# Interface chemistry of a nanobody designed against a bacterial DUF309 protein

The target was a DUF309 domain-containing protein from Bacteria.

Target sequence: MALSLPSAFYDALALLHAGEYFECHEVLEELWRQEPTSLRLFYQGILQVAVGCYHLTVRHNRRGGVSKLREGLEKLRQFPAVMGMLDVDDLRQQVQALLEKVQEMNDDELANLQEKSLLSVRYLA

Starting nanobody, numbered sequentially along the chain: ELQLVESGGGLVQAGGSLTVSCAASGDISRFLSMGWSRQAPGKERELVAEITRGGETYYADTVKGRFTISRDNAKNTLYLQMNSLKPEDTAMYYCAALVQLSRYDTKIHWGQGTQVTVSG

A model of the two together, with the target as the first chain:
């Protein structure tokens, strides 16, 4: 497909980078709803990563966070290392590292998780 | 469960034409979309063409005007007609189907690929 990604997609990435996970999810859900091609799975992958991060930072919910991060990561693995301006490989690596980190936390560490921004977005060119 | 089997690849001279096909073991009229991706040695897989259930088609810029995606729902078969072939079109060509399992559960299924080699 021609990868001219909409401006709303990059708005969502900025929200993800800023740790605004609920808002990121809202923007991506609308893009997902309207997309008839395989690109909808890409939007859903990032959406699920945002929901996972929301569970970890707002709900302090390990099970929900891990489940959504894994679902999102599985979807993102179906796509190239670069999509539009987004470095997808970098994002996948960060999500994998986050999953490993969270699974090793005890309940006190998770409850005291203070980081609001768990992921960063890297742009290429 | 779902199987996608590509065929029709081969060796063709630059400027030539080739059609690759993808036979599905399921009813392709129920898929959200089907498409072709390709992967050259040492490169990442790239989307070449996609056709939605509603019949809308999408093409990579590198193949627009030269490639045509189509499907035959009665035969459960997806096609890619490739014209004006160039050496840079040399790649393994993979069929893909986007399948909705439930309202929020979709998956991509991939075939095993068919090799297209363009010489000259």
């Amino acid at each position: 497909m021609a990868l001219s990604l909409p401006s709303a997609f990059y708005d969502a990435l900025a929200l993800l980078h800023a740790g605004e996970y609920f808002e990121c999810h809202e923007v991506l859900e609308e893009l997902w709803r309207q997309e008839p091609t395989s690109l909808r799975l890409f939007y859903q992958g990032i959406l699920q990563v945002a929901v996972g991060c929301y569970h970890l930072t707002v709900r302090h919910n390990r099970r929900g966070g891990v489940s959504k991060l894994r679902e999102g990561l599985e979807k993102l693995r179906q796509f190239p290392a670069v999509m539009g301006m987004l470095d997808v490989d970098d994002l996948r690596q960060q999500v994998q590292a986050l999953l490993e980190k969270v699974q090793e936390m005890n309940d006190d560490e998770l409850a005291n998780l203070q980081e609001k921004s768990l992921l960063s977005v890297r742009y290429l060119a | 469960e779902l199987q996608l089997v590509e065929s029709g690849g081969g060796l063709v001279q630059a400027g030539g034409s080739l059609t690759v096909s993808c036979a599905a073991s399921g009813d392709i009229s129920r898929f959200l979309s089907m498409g072709w991706s390709r992967q050259a040695p040492g490169k990442e897989r790239e989307l070449v063409a996609e056709i939605t259930r509603g019949g809308e088609t999408y093409y990579a810029d590198t193949v627009k005007g030269r490639f045509t995606i189509s499907r035959d729902n009665a035969k459960n078969t997806l096609y890619l007609q490739m014209n004006s072939l160039k050496p840079e079109d040399t790649a393994m060509y993979y069929c893909a189907a986007l399948v909705q399992l439930s309202r929020y559960d979709t998956k991509i299924h991939w075939g095993q690929g068919t090799q297209v080699t363009v010489s000259g």

All structures and effects on binding described here were computed rather than measured.

## The CDR1 and CDR2 side of the interface

The first round introduced T52→I into CDR2 of the binder, and predicted affinity went down. Threonine had rested against P36, a loop residue of the target, whereas the isoleucine variant could not be placed on the target with confidence. Isoleucine retains the branched shape of threonine but is larger and lacks its hydroxyl, so either added bulk or lost polarity may have been responsible. The starting design remained the running best.

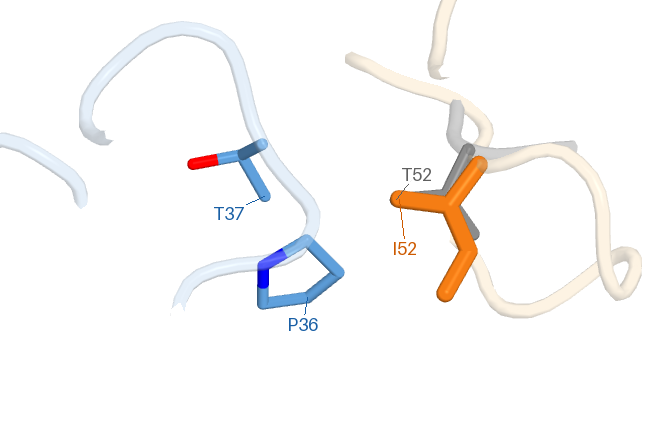
The T52→I mutation, with the old side chain in gray, the new one in orange, and target residues P36 and T37 in blue. Throughout, dashed lines are the polar contacts of just the one model drawn; the text counts only contacts that most of the models share.

With S33→Q in CDR1, the binder of round 2 was expected to bind far less avidly than the running best. The small serine had only grazed target P36, T37 and S38, and with glutamine no reliable binding arrangement emerged. Those light contacts may have reflected a narrow space with little room for a longer side chain.

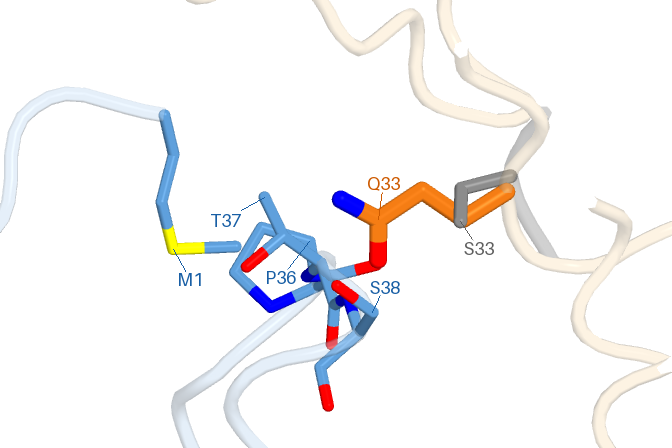
The S33→Q variant laid onto the earlier pose, beside target M1, P36, T37 and S38.

In round 3, the CDR1 mutation R30→S was predicted to be neutral for binding. Neither arginine nor serine kept up any contact with the target, which probably explains why a long, positively charged side chain could be removed with so little consequence. The mutation was not carried forward.

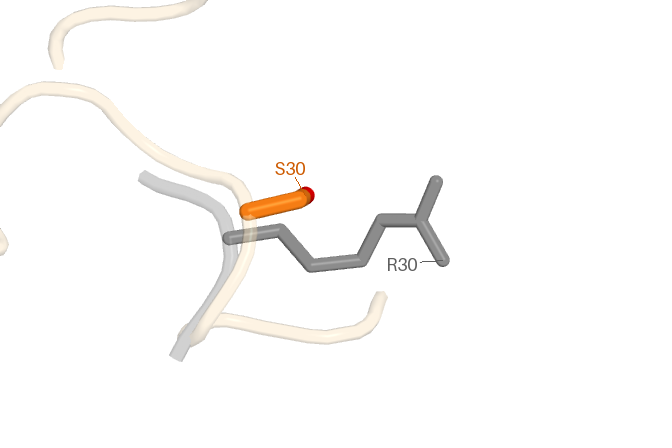
The R30→S mutation, with no target residue near enough to be drawn.

The E50→V variant of round 4 was modelled as engaging the target less strongly than the running best did. This CDR2 glutamate had packed against target T37 and S38, hydrogen bonding to both the backbone and the side chain of S38. Valine lay against target S38 and L41 in a different binding pose. Its side chain cannot form hydrogen bonds, and nonpolar contact apparently did not make up for their loss.

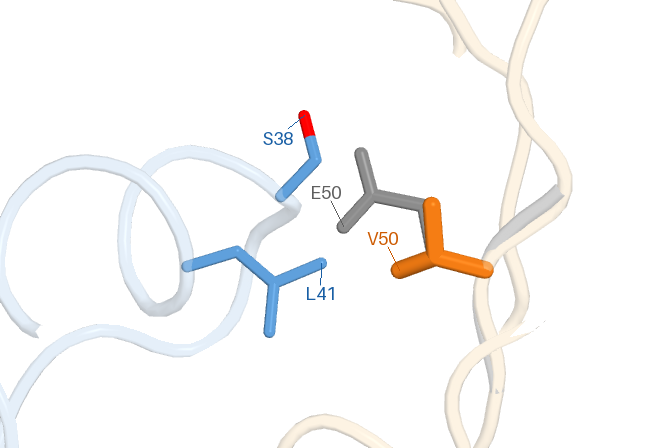
The E50→V mutation beside target S38 and L41, with the old binder laid onto the new pose.

With Y58→Q in place in round 5, computed binding stayed about level. The CDR2 tyrosine had leaned on target T37, while glutamine contacted target M1 instead. An aromatic ring therefore seemed dispensable at this position, although the exchange offered no advantage and the running best kept its tyrosine.

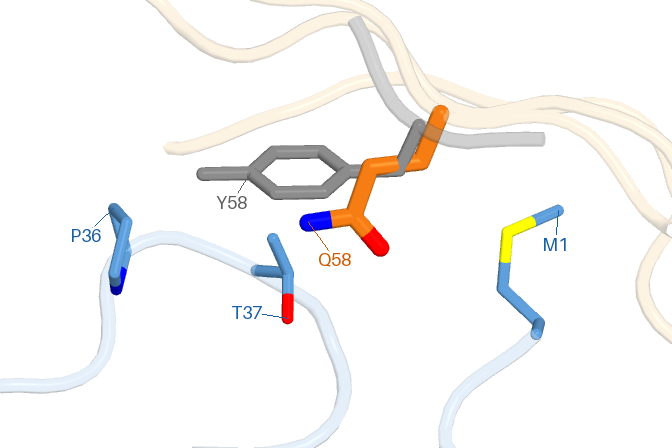
The Y58→Q mutation, shown with target M1, P36 and T37.

Round 6 tested T52→Y, which according to the structural model greatly decreased binding. Where threonine had fitted against target P36, tyrosine left the binder without a well-defined position on the target. Both replacements at this site were larger than threonine, and the bulkier one fared worse, suggesting that space beside the proline was limited.

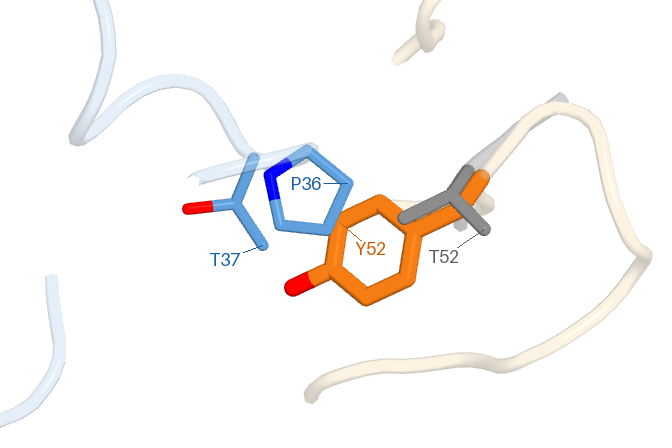
The T52→Y mutation beside target P36 and T37.

## CDR3, CDR2 and the target surface from W32 to Q44

Round 7 placed T106→F in CDR3, and the prediction was for lower affinity. Threonine had made only glancing contact with target L41, Q44 and K75. Phenylalanine packed against target W32 and R40, but binder L98 lost its contacts with target S38 and R40. An aromatic ring is generally a good partner for tryptophan or arginine, yet here it may have gained those partners at the expense of existing packing.

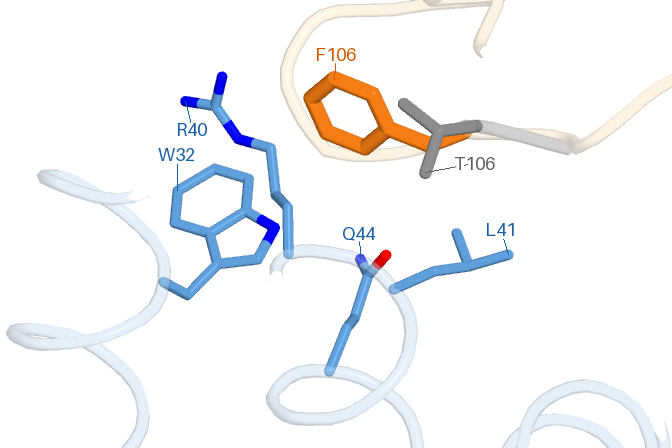
The T106→F mutation among target W32, R40, L41 and Q44.

With E50→T, the binder of round 8 was predicted to hold the target much less avidly. No dependable pose replaced the one in which glutamate had hydrogen bonded to target S38. Threonine carries a hydroxyl, but like valine it is short, branched and uncharged, so the two results together pointed to a need for the reach or the carboxylate of glutamate. The contacts did not explain why threonine fared worse than valine.

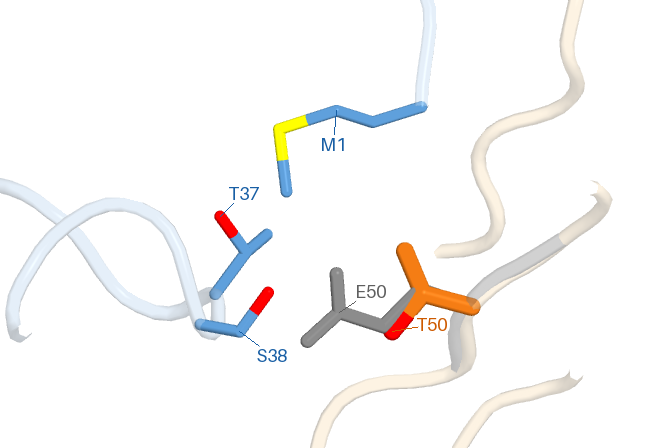
The E50→T variant laid onto the earlier pose, with target M1, T37 and S38.

In round 9, L98→D in CDR3 was computed to be highly unfavorable for binding. Leucine had lain against target S38 and R40, and the aspartate variant yielded no trustworthy complex. Although a nearby arginine might appear to invite an acidic partner, a salt bridge requires suitable geometry. Aspartate may have given up nonpolar packing while placing a charge where it was poorly compensated.

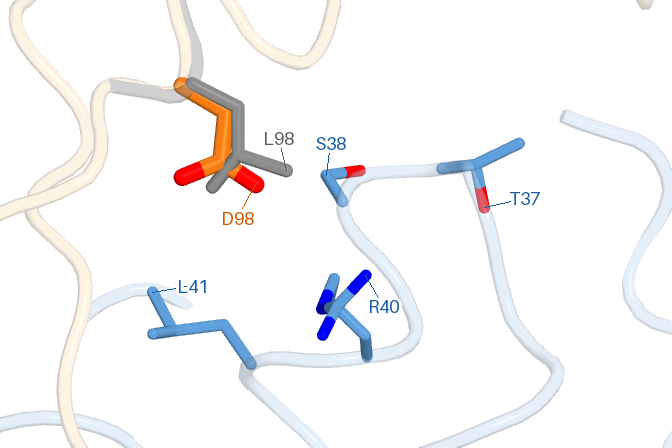
The L98→D variant laid onto the earlier pose, with target T37, S38, R40 and L41.

The Y104→N variant of round 10 engaged the target far less strongly in the model than the running best did. This CDR3 tyrosine had packed against target W32 and used its own backbone to hydrogen bond with target Q44. With asparagine, the placement of the binder became uncertain. Since asparagine offers the same backbone groups, the loss more plausibly arose from the missing ring, through its packing or its influence on the shape of the loop.

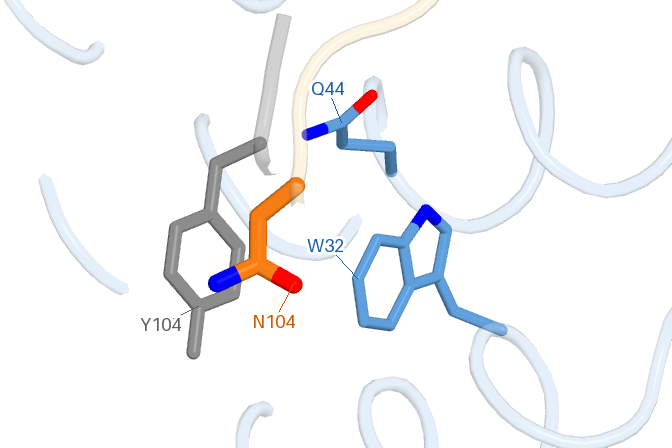
The Y104→N mutation beside target W32 and Q44.

## Binder residues around target S38 and R40

With L32→Q installed in CDR1 in round 11, predicted binding remained essentially level. Glutamine packed against target R40, as leucine had. Elsewhere, binder R45 gained a hydrogen bond to the backbone of target Q78, and binder T106 settled against target L41. The position thus appeared to tolerate a polar side chain, but the added contacts brought no net benefit and leucine was retained.

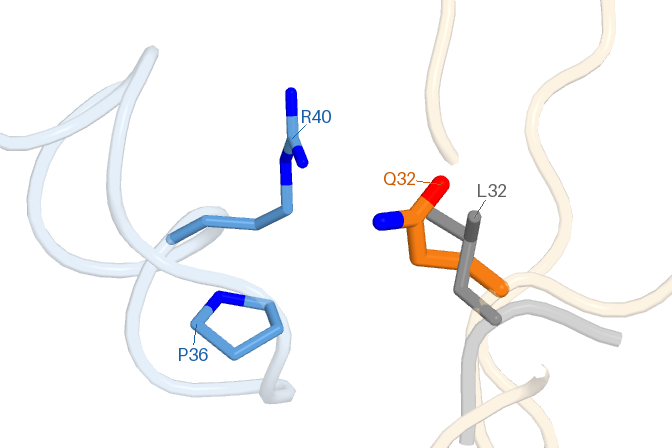
The L32→Q mutation, shown with target P36 and R40.

In round 12, the structural model indicated that S33→R sharply decreased binding. Serine had brushed target P36, T37 and S38, whereas the arginine variant had no convincing pose. Its positive charge might have been unwelcome in the region of target R40, but neutral glutamine had also caused a large loss. Excess size was the simpler interpretation of both results.

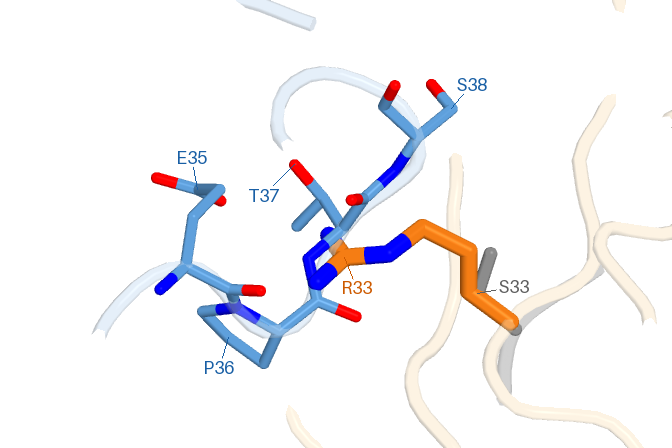
The S33→R variant laid onto the earlier pose, with target E35, P36, T37 and S38.

For L32→I, examined in round 13, predicted affinity was down by a wide margin. Leucine had contacted target R40, but its isomer gave no complex certain enough to interpret. Isoleucine branches at the first carbon of its side chain, unlike both leucine and the tolerated glutamine. Shape close to the backbone may therefore have mattered more here than hydrophobicity.

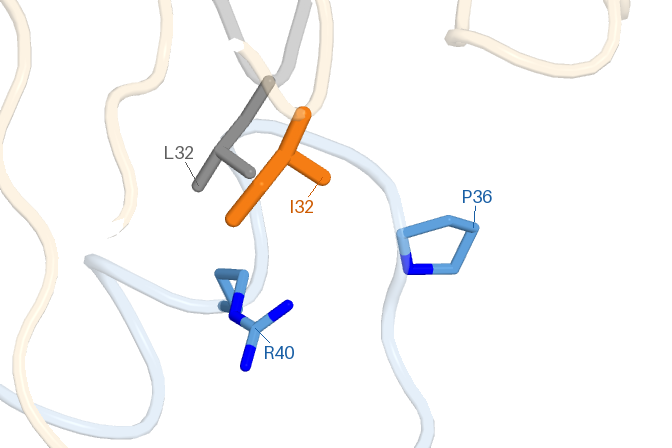
The L32→I mutation beside target P36 and R40.

With L98→S in round 14, the binder was expected to bind less avidly than the running best, which was still the starting design. Leucine's packing against target S38 and R40 dwindled to a faint contact between serine and S38. Together with the aspartate result, this suggested that the site needed a sizeable nonpolar side chain, and that a small neutral residue was less disruptive than an acidic one.

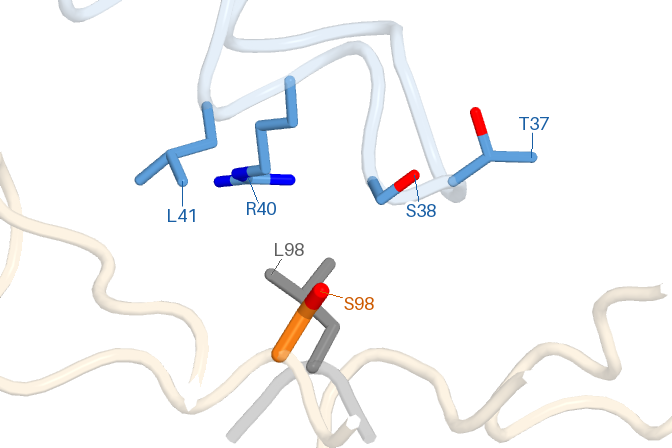
The L98→S mutation among target T37, S38, R40 and L41.

## CDR3 against the target helices

In round 15, K107→A in CDR3 was predicted to be favorable for binding. Lysine and alanine each only skimmed target L41, so the direct contacts did not explain the gain. Elsewhere, binder D105 formed a salt bridge with target K75, the backbone of binder T106 hydrogen bonded to target Q44, and binder framework residue E44 packed against target P80. Binder L98 lost its packing on target S38, as did binder Y104 on target W32. Removing the long, positive side chain may have let CDR3 settle differently against a surface bearing R40 and K75. This variant became the running best.

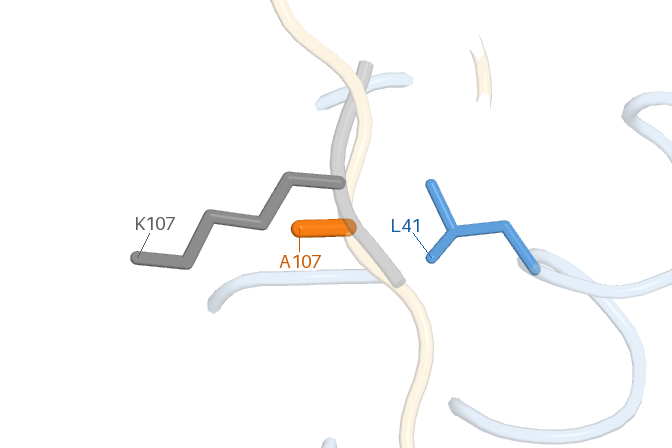
The K107→A mutation beside target L41.

Round 16 added T106→D to that design, and the variant was predicted to engage the target far more strongly than the running best did. Threonine had hydrogen bonded to target Q44 through both its backbone and its side chain. Aspartate kept only the backbone bond, but it packed against and hydrogen bonded to target W32 and formed a salt bridge with target R40. A carboxylate can accept a hydrogen bond from tryptophan while pairing with arginine, which probably accounted for the gain. Phenylalanine had reached the same two residues without offering either interaction, although it was tested with binder K107 still present. The aspartate was kept.

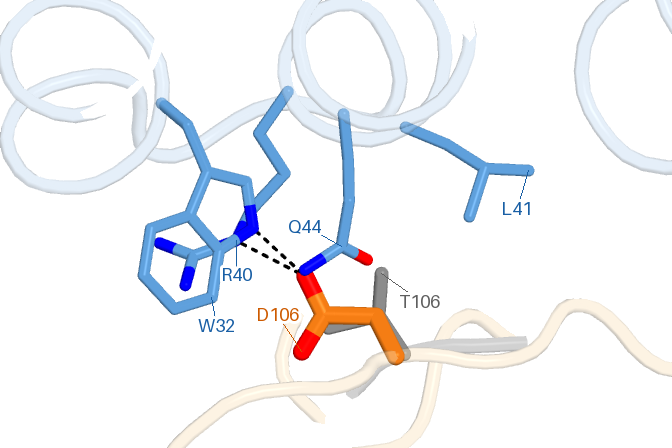
The T106→D mutation among target W32, R40, L41 and Q44.

## The interface as a whole

The best design overall combined K107→A and T106→D. Its predicted binding was far better than that of the starting nanobody, and its interface was modelled with confidence.

Final nanobody sequence: ELQLVESGGGLVQAGGSLTVSCAASGDISRFLSMGWSRQAPGKERELVAEITRGGETYYADTVKGRFTISRDNAKNTLYLQMNSLKPEDTAMYYCAALVQLSRYDDAIHWGQGTQVTVSG

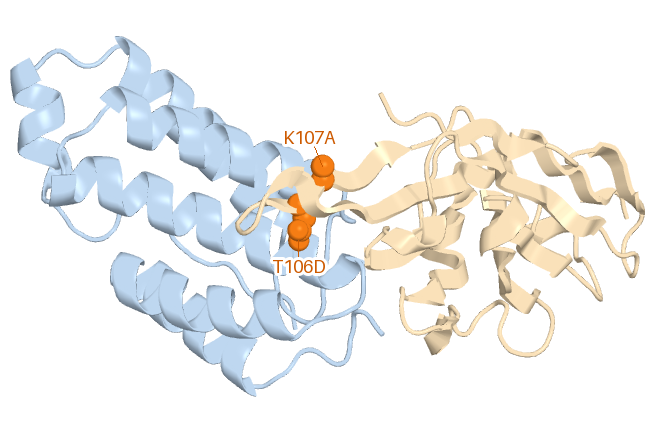
The whole final complex, with the target in pale blue, the binder in pale orange, and the side chains changed by T106→D and K107→A as orange spheres.

Against the target's helices, the predictions favored an acidic stretch of CDR3: D106 facing target W32 and R40, D105 pairing with target K75 and hydrogen bonding to Q48, and a small, neutral alanine at binder position 107. The benefit of D106 was seen only alongside A107. Binder D105 also lay near the like charge of target E71 and was never varied, so its net contribution remained uncertain. Equally untested were the contacts of binder I108 with target L41 and Q78, binder W110 with target Q78, and binder E44 with target P80 and A81.

Elsewhere on the binder, the predictions favored glutamate at position 50 for hydrogen bonding to target S38, nonpolar leucine at 98 against target R40 and L41, and leucine or glutamine at 32. Tyrosine was preferred to asparagine at 104, although its packing on target W32 did not persist in the final design. Binder positions 33 and 52 did best with small side chains beside the target's P36 loop, while 30 and 58 each tolerated the one replacement tried. The binder changes to avoid, on this computed evidence, were added bulk at 33 or 52, short branched residues at 50, isoleucine at 32, small polar or acidic residues at 98, and phenylalanine at 106.